# Fitting a nanobody to the helices of a DUF2726 protein

How does a binder grip a surface that is both greasy and charged? The site on this DUF2726 domain-containing protein from Enterobacteriaceae is built from helices, with leucines and a tyrosine lying among acidic and basic side chains. Covering the nonpolar parts can favor binding, but stripping water from a charge is costly unless a partner takes its place.

The target sequence, possibly one domain of the protein, is: MDTKLRQLMSDEELEFFSHLTRLCPEGMIPLARIKLTEFVFPLAEYGTDLFYHDFKELNKLTVPFLIYSFKKKKPVCVIYYLKDNKVGFNDSLESWLENCQISLFKIESPKDLYLNEDFLSVLEGE

The starting nanobody is: EVQLVESGGGVVQPGGSLRLSCVASRIDFSRSVFAWYRQTPGNQRDWLATIHTDGFAVYADSVKGRFTVSRDNAKNTVYLQMNSLRPEDTALYYCRDLYRGYWGQGTLVTVSS

Modelled complex:
């Protein structure tokens, strides 16, 4: 099988990601295109039919951007850039993330990062 | 208690220049990220520029090329140099500790038509 390179992010997504990179304080790093099941698991008992059914739902999602805290050893927020239609969204995602103490932000332009008080407060170091 | 105090506002003709200052106290200034905003009556505050701890600056498109943000860690001061001023730049200008959310009281800039 022969392969070729494809661009991971559009030019607009790269500009947005560069804002996230500059905004992150020491001890935090932005990541892009992370499968949800890398950091979110069903609450259902492991090994049950309900667990595997719920896992399949979570496993459909790749989050476009998140900010990871090295101190907390977890994502502190997930960010959807609304001009990015490559990555699916699920109406239940916010509640799934809230159960893990992870905030969800929907951002329409890079400028909005600097105007969102809740987002900026997530980046406050401790 | 953190205090941010802006100064340097005033009345200037179109095409003119002003330099705003923001003096911070009771803060670890060298490790803080600062931003400038402005506000006109009846509107939300608008972000203009951010200055990082290493001096790297990011600008809103509306002011890029006309405004320059800088910092002097020895004086605990952030500056906004505003050139080629236009009537639409008339506003109350604020500095902010970006992450901690502390605001100054603002300094008024009026660009007379």
């Amino acid at each position: 099988m022969d392969t070729k390179l494809r661009q991971l992010m559009s030019d607009e997504e790269l500009e947005f990601f560069s804002h996230l990179t500059r905004l992150c304080p020491e001890g935090m790093i932005p990541l892009a295109r992370i499968k949800l099941t890398e950091f979110v698991f069903p609450l259902a008992e492991y090994g049950t039919d309900l667990f595997y059914h719920d896992f399949k739902e979570l496993n459909k999602l790749t989050v476009p951007f998140l900010i990871y805290s090295f101190k907390k050893k977890k994502p502190v927020c997930v960010i959807y850039y609304l001009k990015d239609n490559k990555v699916g969204f699920n109406d239940s995602l916010e509640s799934w993330l809230e159960n893990c103490q992870i905030s969800l932000f929907k951002i329409e332009s890079p400028k909005d990062l600097y105007l969102n008080e809740d987002f900026l407060s997530v980046l406050e170091g401790e | 208690e953190v205090q941010l105090v802006e100064s340097g506002g005033g009345v200037v003709q179109p095409g003119g220049s002003l330099r705003l200052s923001c003096v911070a106290s009771r803060i670890d200034f060298s490790r803080s990220v600062f931003a400038w905003y402005r506000q006109t009556p009846g509107n939300q505050r608008d972000w203009l520029a951010t200055i990082h701890t290493d001096g790297f600056a990011v600008y809103a498109d509306s002011v890029k090329g006309r405004f320059t943000v800088s910092r002097d860690n020895a004086k605990n001061t952030v500056y906004l140099q505003m050139n080629s001023l236009r009537p639409e730049d008339t506003a109350l200008y604020y500095c902010r500790d970006l992450y901690r959310g502390y605001w100054g009281q603002g300094t008024l800039v009026t660009v007379s038509s």

Numbering runs sequentially along each chain, without an antibody numbering scheme. All structures and binding outcomes here are computed, and none has been measured. Each candidate is made from the running best and compared with it, and the mutated residues always belong to the nanobody.

## Arg96 to Thr

What happens with a small polar residue at this CDR3 position? Predicted binding is sharply reduced. Arg96 forms a salt bridge with the target's Glu117, which short, neutral threonine cannot reproduce, and the candidate has no reliable modelled pose.

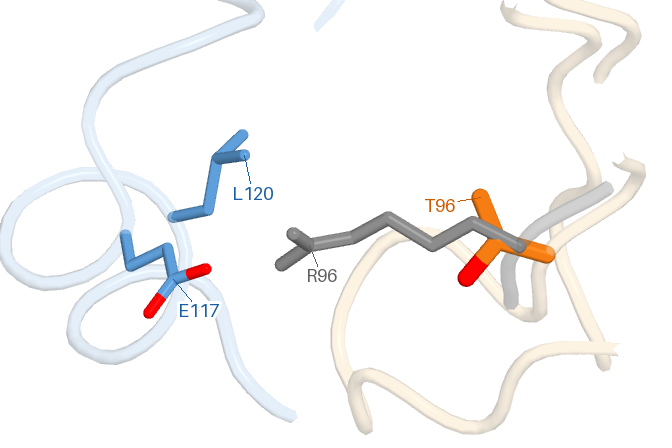
Arg96 to Thr near Glu117 and Leu120, with the old side chain gray, the new one orange and target residues blue. The close-ups each come from a single predicted structure, whose polar contacts are dashed; the text goes by what most predictions agree on, which may be fewer bonds.

## Asp54 to Ser and Leu98 to Asn

How do neutral polar residues fare in CDR2 and CDR3? The pair greatly reduces predicted binding. Asp54 pairs with the target's Arg22, while Leu98 rests against its Leu120. The mutations remove a charge and a nonpolar side chain, and either could explain why the pose becomes uncertain.

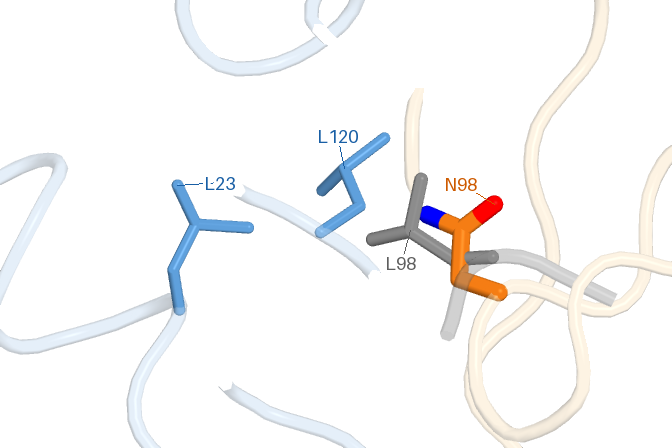
Leu98 to Asn near the target's Leu23 and Leu120, with the candidate laid onto the earlier pose.

## Arg96 to Met

Can a long, flexible side chain stand in for arginine? Predicted binding is reduced, though less severely than with threonine. Methionine keeps much of the reach but offers no charge to the target's Glu117. Its contacts are unclear because the complex is not confidently modelled.

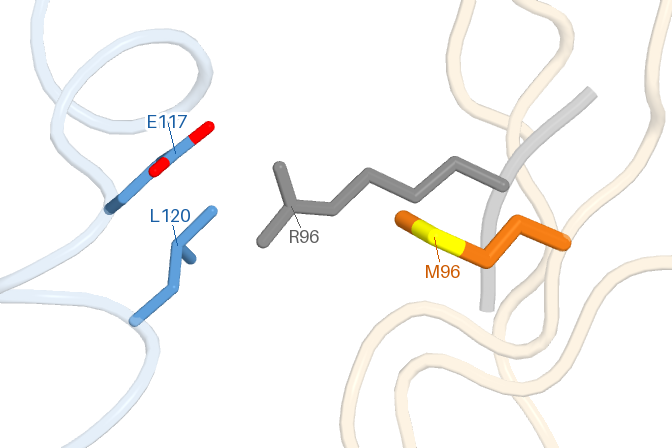
Arg96 to Met beside the target's Glu117 and Leu120.

## Arg96 to His

What about a weakly basic ring? It brings a large reduction in predicted binding, with no dependable pose. Histidine is shorter than arginine and mostly uncharged at neutral pH, so it is probably a poor partner for the target's Glu117.

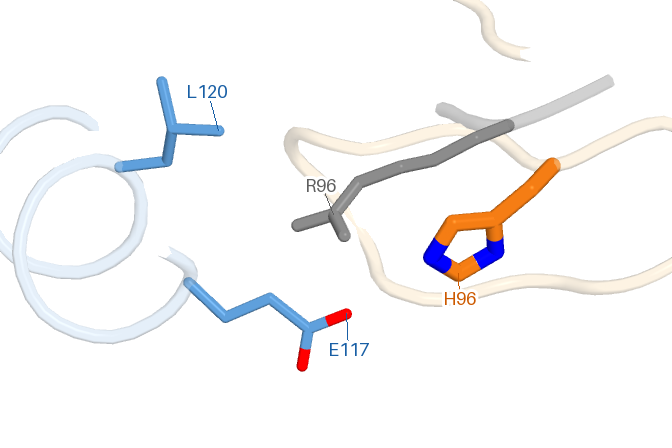
Arg96 to His with the target's Glu117 and Leu120.

## Thr50 to Trp

What does a large aromatic do in this part of CDR2? Predicted binding is reduced. Thr50 only grazes the target's Tyr114, whereas tryptophan reaches Arg22 and Leu23. However, the nanobody's His52 loses its hydrogen bond to the Arg22 backbone, and its Tyr99 stops leaning on Leu23. The ring seems to gain contacts at its neighbors' expense.

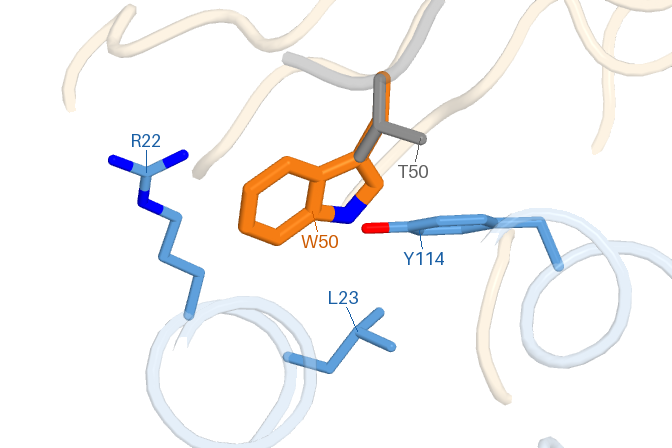
Thr50 to Trp among the target's Arg22, Leu23 and Tyr114.

## His52 to Gln and Tyr99 to Gln

Can amides replace rings in CDR2 and CDR3? Predicted binding is heavily reduced. His52 lies against the target's Arg22 and hydrogen-bonds to its backbone. Tyr99 bonds to the Leu23 backbone and covers Leu23 and Leu123. Glutamine can hydrogen-bond but lacks a flat aromatic face. No trustworthy pose emerges, and the two effects cannot be separated.

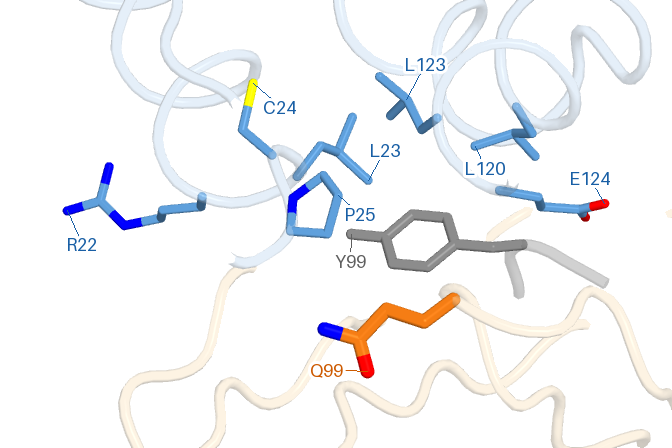
Tyr99 to Gln with the target's Arg22 through Pro25, Leu120, Leu123 and Glu124.

## Thr50 to Arg

How does a positive charge suit position 50? Predicted binding is much reduced, and the pose is uncertain. Arginine replaces a light touch on the target's Tyr114 with a long cation near Arg22, where repulsion is possible. Since tryptophan also fares poorly, limited room may be the common cause.

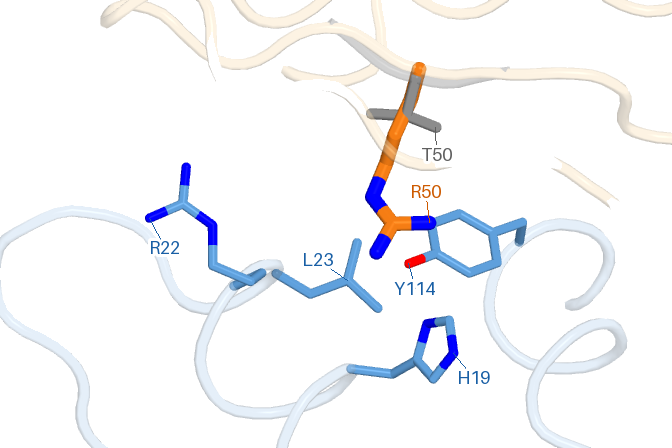
Arg50, replacing Thr, laid onto the earlier pose near the target's His19, Arg22, Leu23 and Tyr114.

## Phe56 to Ile and Ala57 to Thr

What comes of placing branched residues side by side in CDR2? Predicted binding is improved, and this candidate becomes the running best. Phe56 lies against the target's Arg22, but neither Ile56 nor Thr57 makes a lasting contact, and Ala57 had none. The nanobody's Tyr99 also loses its packing against Leu23. The contacts do not explain the gain, and neither mutation can be credited alone. Both carry forward.

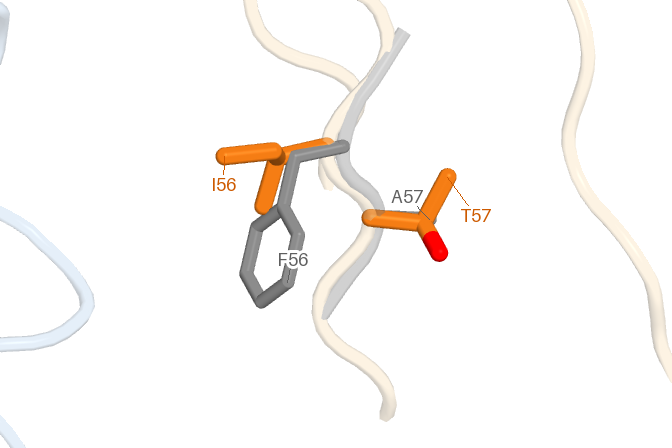
Phe56 to Ile and Ala57 to Thr, with the old binder laid onto the new pose and no target residue close enough to draw.

## Arg96 to Phe and Arg100 to Ser

What follows when CDR3 trades these charges for neutral residues? Predicted binding is steeply reduced. In the running best, Arg96 and Arg100 form salt bridges with the target's Glu117 and Glu124, respectively, and neither replacement keeps a stable contact. The nanobody shifts, drawing Tyr99 away from Leu123 and Glu124. New contacts, including a bridge from its Arg31 to the target's Glu26, apparently cannot compensate.

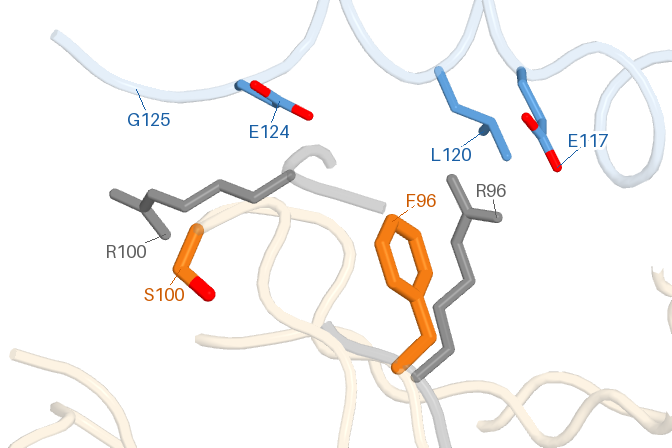
Arg96 to Phe and Arg100 to Ser near the target's Glu117, Leu120, Glu124 and Gly125.

## Arg96 to Tyr

Can a hydroxyl-bearing ring serve the target's Glu117? Predicted binding is greatly reduced. Tyrosine could in principle donate a hydrogen bond to the carboxylate, but it cannot replace the ion pair, and the nanobody's placement becomes unreliable.

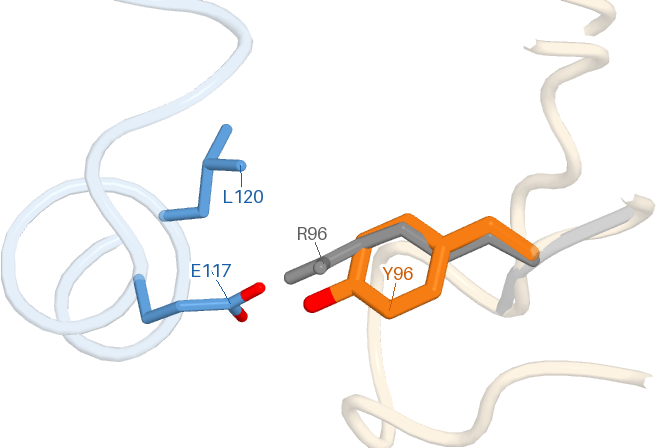
Arg96 to Tyr, laid onto the earlier pose beside the target's Glu117 and Leu120.

## Arg96 to Thr, with Ile56 and Thr57 in place

How does threonine behave alongside the altered CDR2? Once again, predicted binding is sharply reduced. The salt bridge to the target's Glu117 disappears and Thr96 finds no lasting partner, which suggests that both backgrounds depend on this charge.

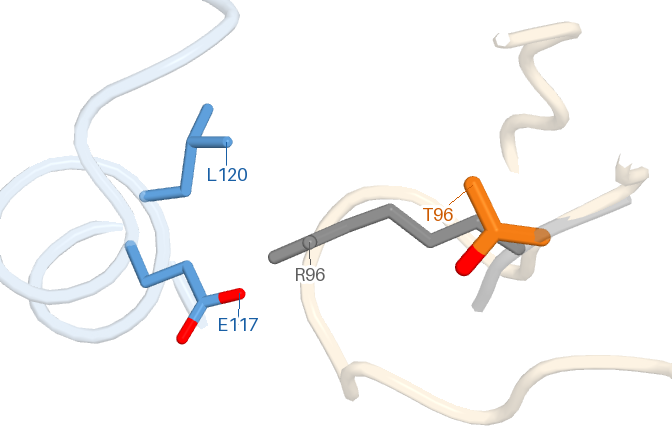
Arg96 to Thr near the target's Glu117 and Leu120.

## Leu98 to Thr and Tyr99 to Met

What do a shorter residue and a more flexible one do in CDR3? Together they reduce predicted binding by a wide margin, leaving the pose in doubt. Leu98 covers the target's Leu120, while Tyr99 now meets Pro25, Leu123 and Glu124 and bonds to the Leu23 backbone. Threonine offers less nonpolar surface and methionine has no hydroxyl, so either may contribute.

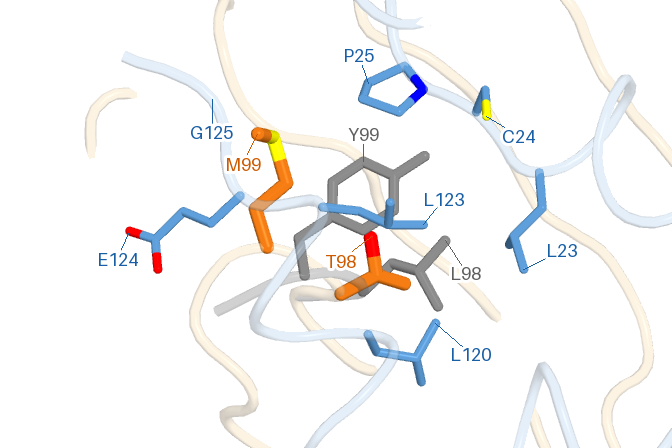
Leu98 to Thr and Tyr99 to Met, laid onto the earlier pose near the target's Leu23 through Pro25, Leu120 and Leu123 through Gly125.

## Leu98 to Phe

How does an aromatic ring fit at position 98? It improves predicted binding and joins the running best. Leucine's packing is limited to the target's Leu120, whereas phenylalanine also reaches Leu23 and Tyr114. The broader side chain likely covers this hydrophobic patch more completely.

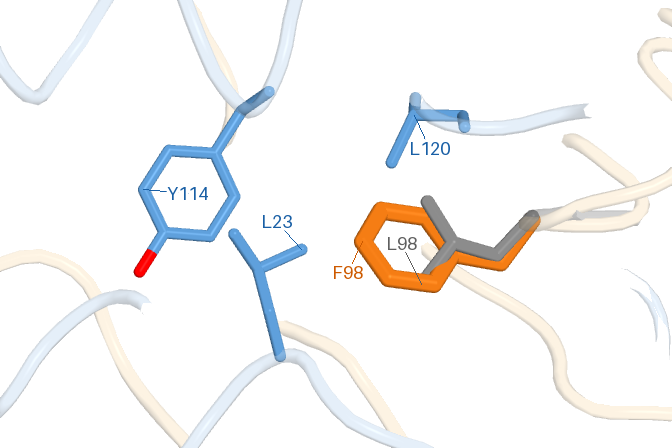
Leu98 to Phe among the target's Leu23, Tyr114 and Leu120.

## His52 to Phe

What if this CDR2 ring becomes nonpolar? Predicted binding is improved, and Phe52 is carried forward. Histidine's hydrogen bond to the target's Arg22 backbone gives way to packing against Arg22 and Leu23, suggesting that nonpolar coverage is worth more here.

Other changes may contribute. The nanobody's Asp46 gains a salt bridge with the target's Lys111, Trp47 settles against Leu115, and Arg96 nestles against Glu117. Meanwhile, Tyr99 leaves Pro25 and Arg100 loses its salt bridge with Glu124.

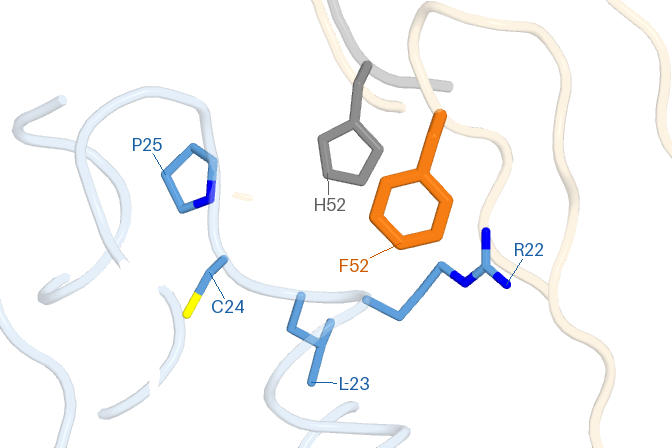
His52 to Phe beside the target's Arg22, Leu23, Cys24 and Pro25.

## Tyr99 to His

Will a smaller ring do the same job? Predicted binding is severely reduced. Tyr99 bonds to the target's Leu23 backbone and lies against Leu120, Leu123 and Glu124. Histidine merely brushes Pro25 and Glu124, probably for lack of reach and nonpolar surface. The nanobody's Arg96 and Arg100 also lose packing against their glutamates, although its Arg31 gains a bridge to Glu26.

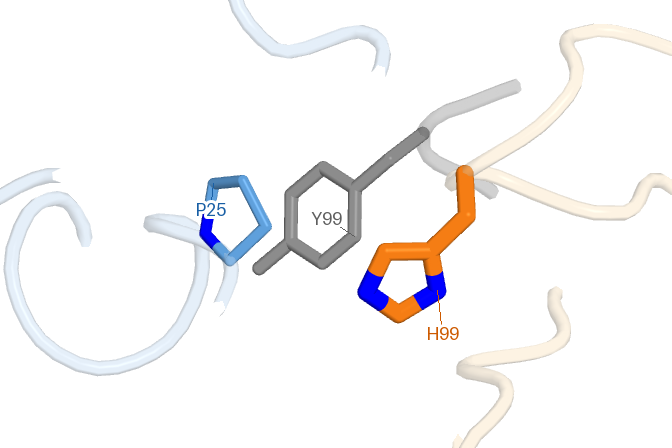
Tyr99 to His near the target's Pro25, with the old binder laid onto the new pose.

## Arg96 to Tyr and Arg100 to Glu

How does CDR3 fare with an aromatic and an acid? The result is a large reduction in predicted binding and no credible pose. The bridge to the target's Glu117 is removed, and a negative charge replaces the arginine resting against Glu124. Repulsion is plausible, but Tyr96 alone was already very damaging.

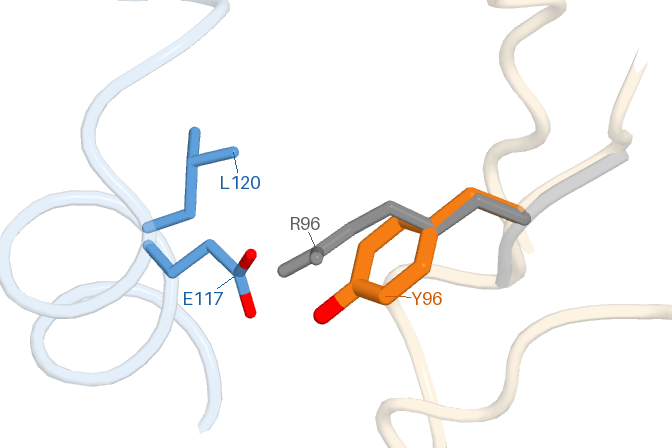
Arg96 to Tyr near the target's Glu117 and Leu120, with the candidate laid onto the earlier pose.

## Arg96 to His and Phe98 to Lys

Can the positive charge move along the loop? Predicted binding is drastically reduced, and the pose is unresolved. Histidine gives up the bridge to the target's Glu117, while lysine puts a charge where phenylalanine covered Leu23, Tyr114 and Leu120. That looks unfavorable, though His96 alone could account for the loss.

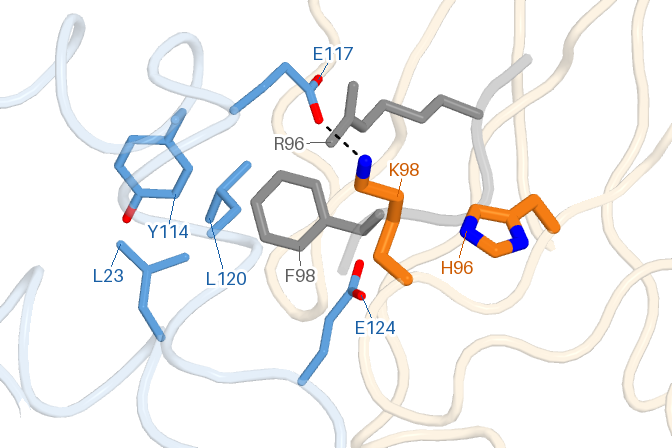
Arg96 to His and Phe98 to Lys with the target's Leu23, Tyr114, Glu117, Leu120 and Glu124.

## Tyr99 to Lys and Arg100 to Lys

What do neighboring lysines offer the target's Glu124? Predicted binding is strongly reduced. Both only skim that residue, Tyr99's backbone bond and leucine contacts vanish, and Arg96 loosens against Glu117. The nanobody's Val58 does gain contact with the target's His19. Losing the tyrosine is a likely cause, but neither mutation is isolated.

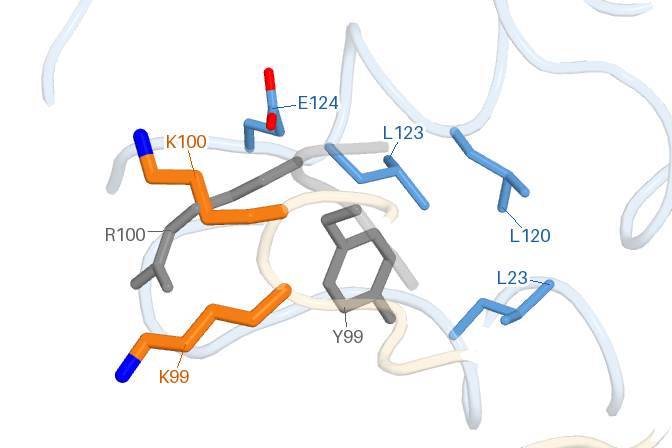
Tyr99 to Lys and Arg100 to Lys near the target's Leu23, Leu120, Leu123 and Glu124.

## Tyr99 to Glu

How does a negative charge fare at position 99? It leaves predicted binding far reduced. Glutamate hardly reaches the target's Glu124 and preserves neither the Leu23 hydrogen bond nor the leucine contacts. Arg96 and Arg100 lose packing too, and gains by the nanobody's Arg31, Phe52 and Val58 fall short. Histidine's similar result points to the missing tyrosine more than to repulsion alone.

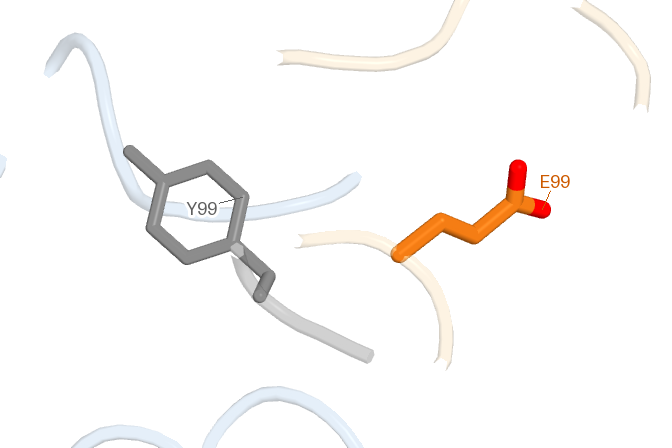
Tyr99 to Glu, with the old binder laid onto the new pose and no target residue near enough to draw.

## What this target wants

The best design overall carries Phe52, Ile56, Thr57 and Phe98. Its predicted binding is greatly improved over the start, and its interface is confidently modelled.

Its sequence is: EVQLVESGGGVVQPGGSLRLSCVASRIDFSRSVFAWYRQTPGNQRDWLATIFTDGITVYADSVKGRFTVSRDNAKNTVYLQMNSLRPEDTALYYCRDFYRGYWGQGTLVTVSS

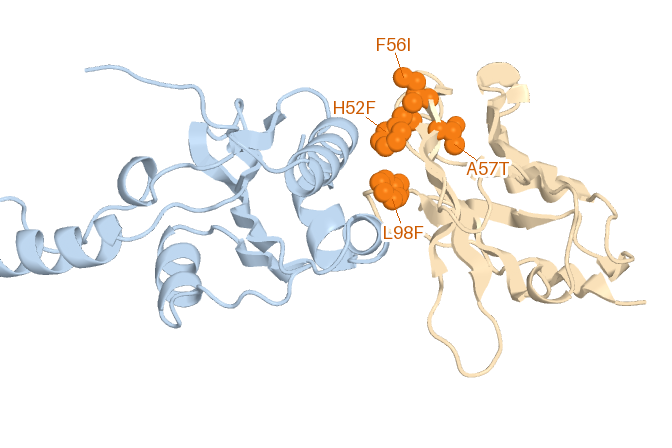
The final complex, with the target pale blue, the nanobody pale orange and side chains that differ from the start as orange spheres.

In this model, the nanobody's framework supplies a foundation that no candidate mutates. Tyr37 bonds to the target's Tyr114 backbone and touches Leu115, Trp47 covers Lys111, Tyr114 and Leu115, and Asp46 pairs with Lys111. In CDR2, Ile56 now meets the target's Arg22, and Val58 meets Tyr114.

The predictions favor arginine at nanobody position 96 to pair with the target's Glu117, and tyrosine at 99 to combine a bond to the Leu23 backbone with coverage of Leu120, Leu123 and Glu124. They favor phenylalanine at 98, over Leu23, Tyr114 and Leu120, and at 52, against Arg22 and Leu23. Ile56 and Thr57 are supported only as a pair, and Arg100 is a reasonable partner for Glu124, though never tested alone.

They disfavor bulky residues at 50, loss of the charge at 96, and smaller or charged replacements at 99. Polar residues at 98 also look unpromising, though each came with another mutation. Overall, the models prefer aromatic rings over the target's hydrophobic patch, with a salt bridge to Glu117 beside them.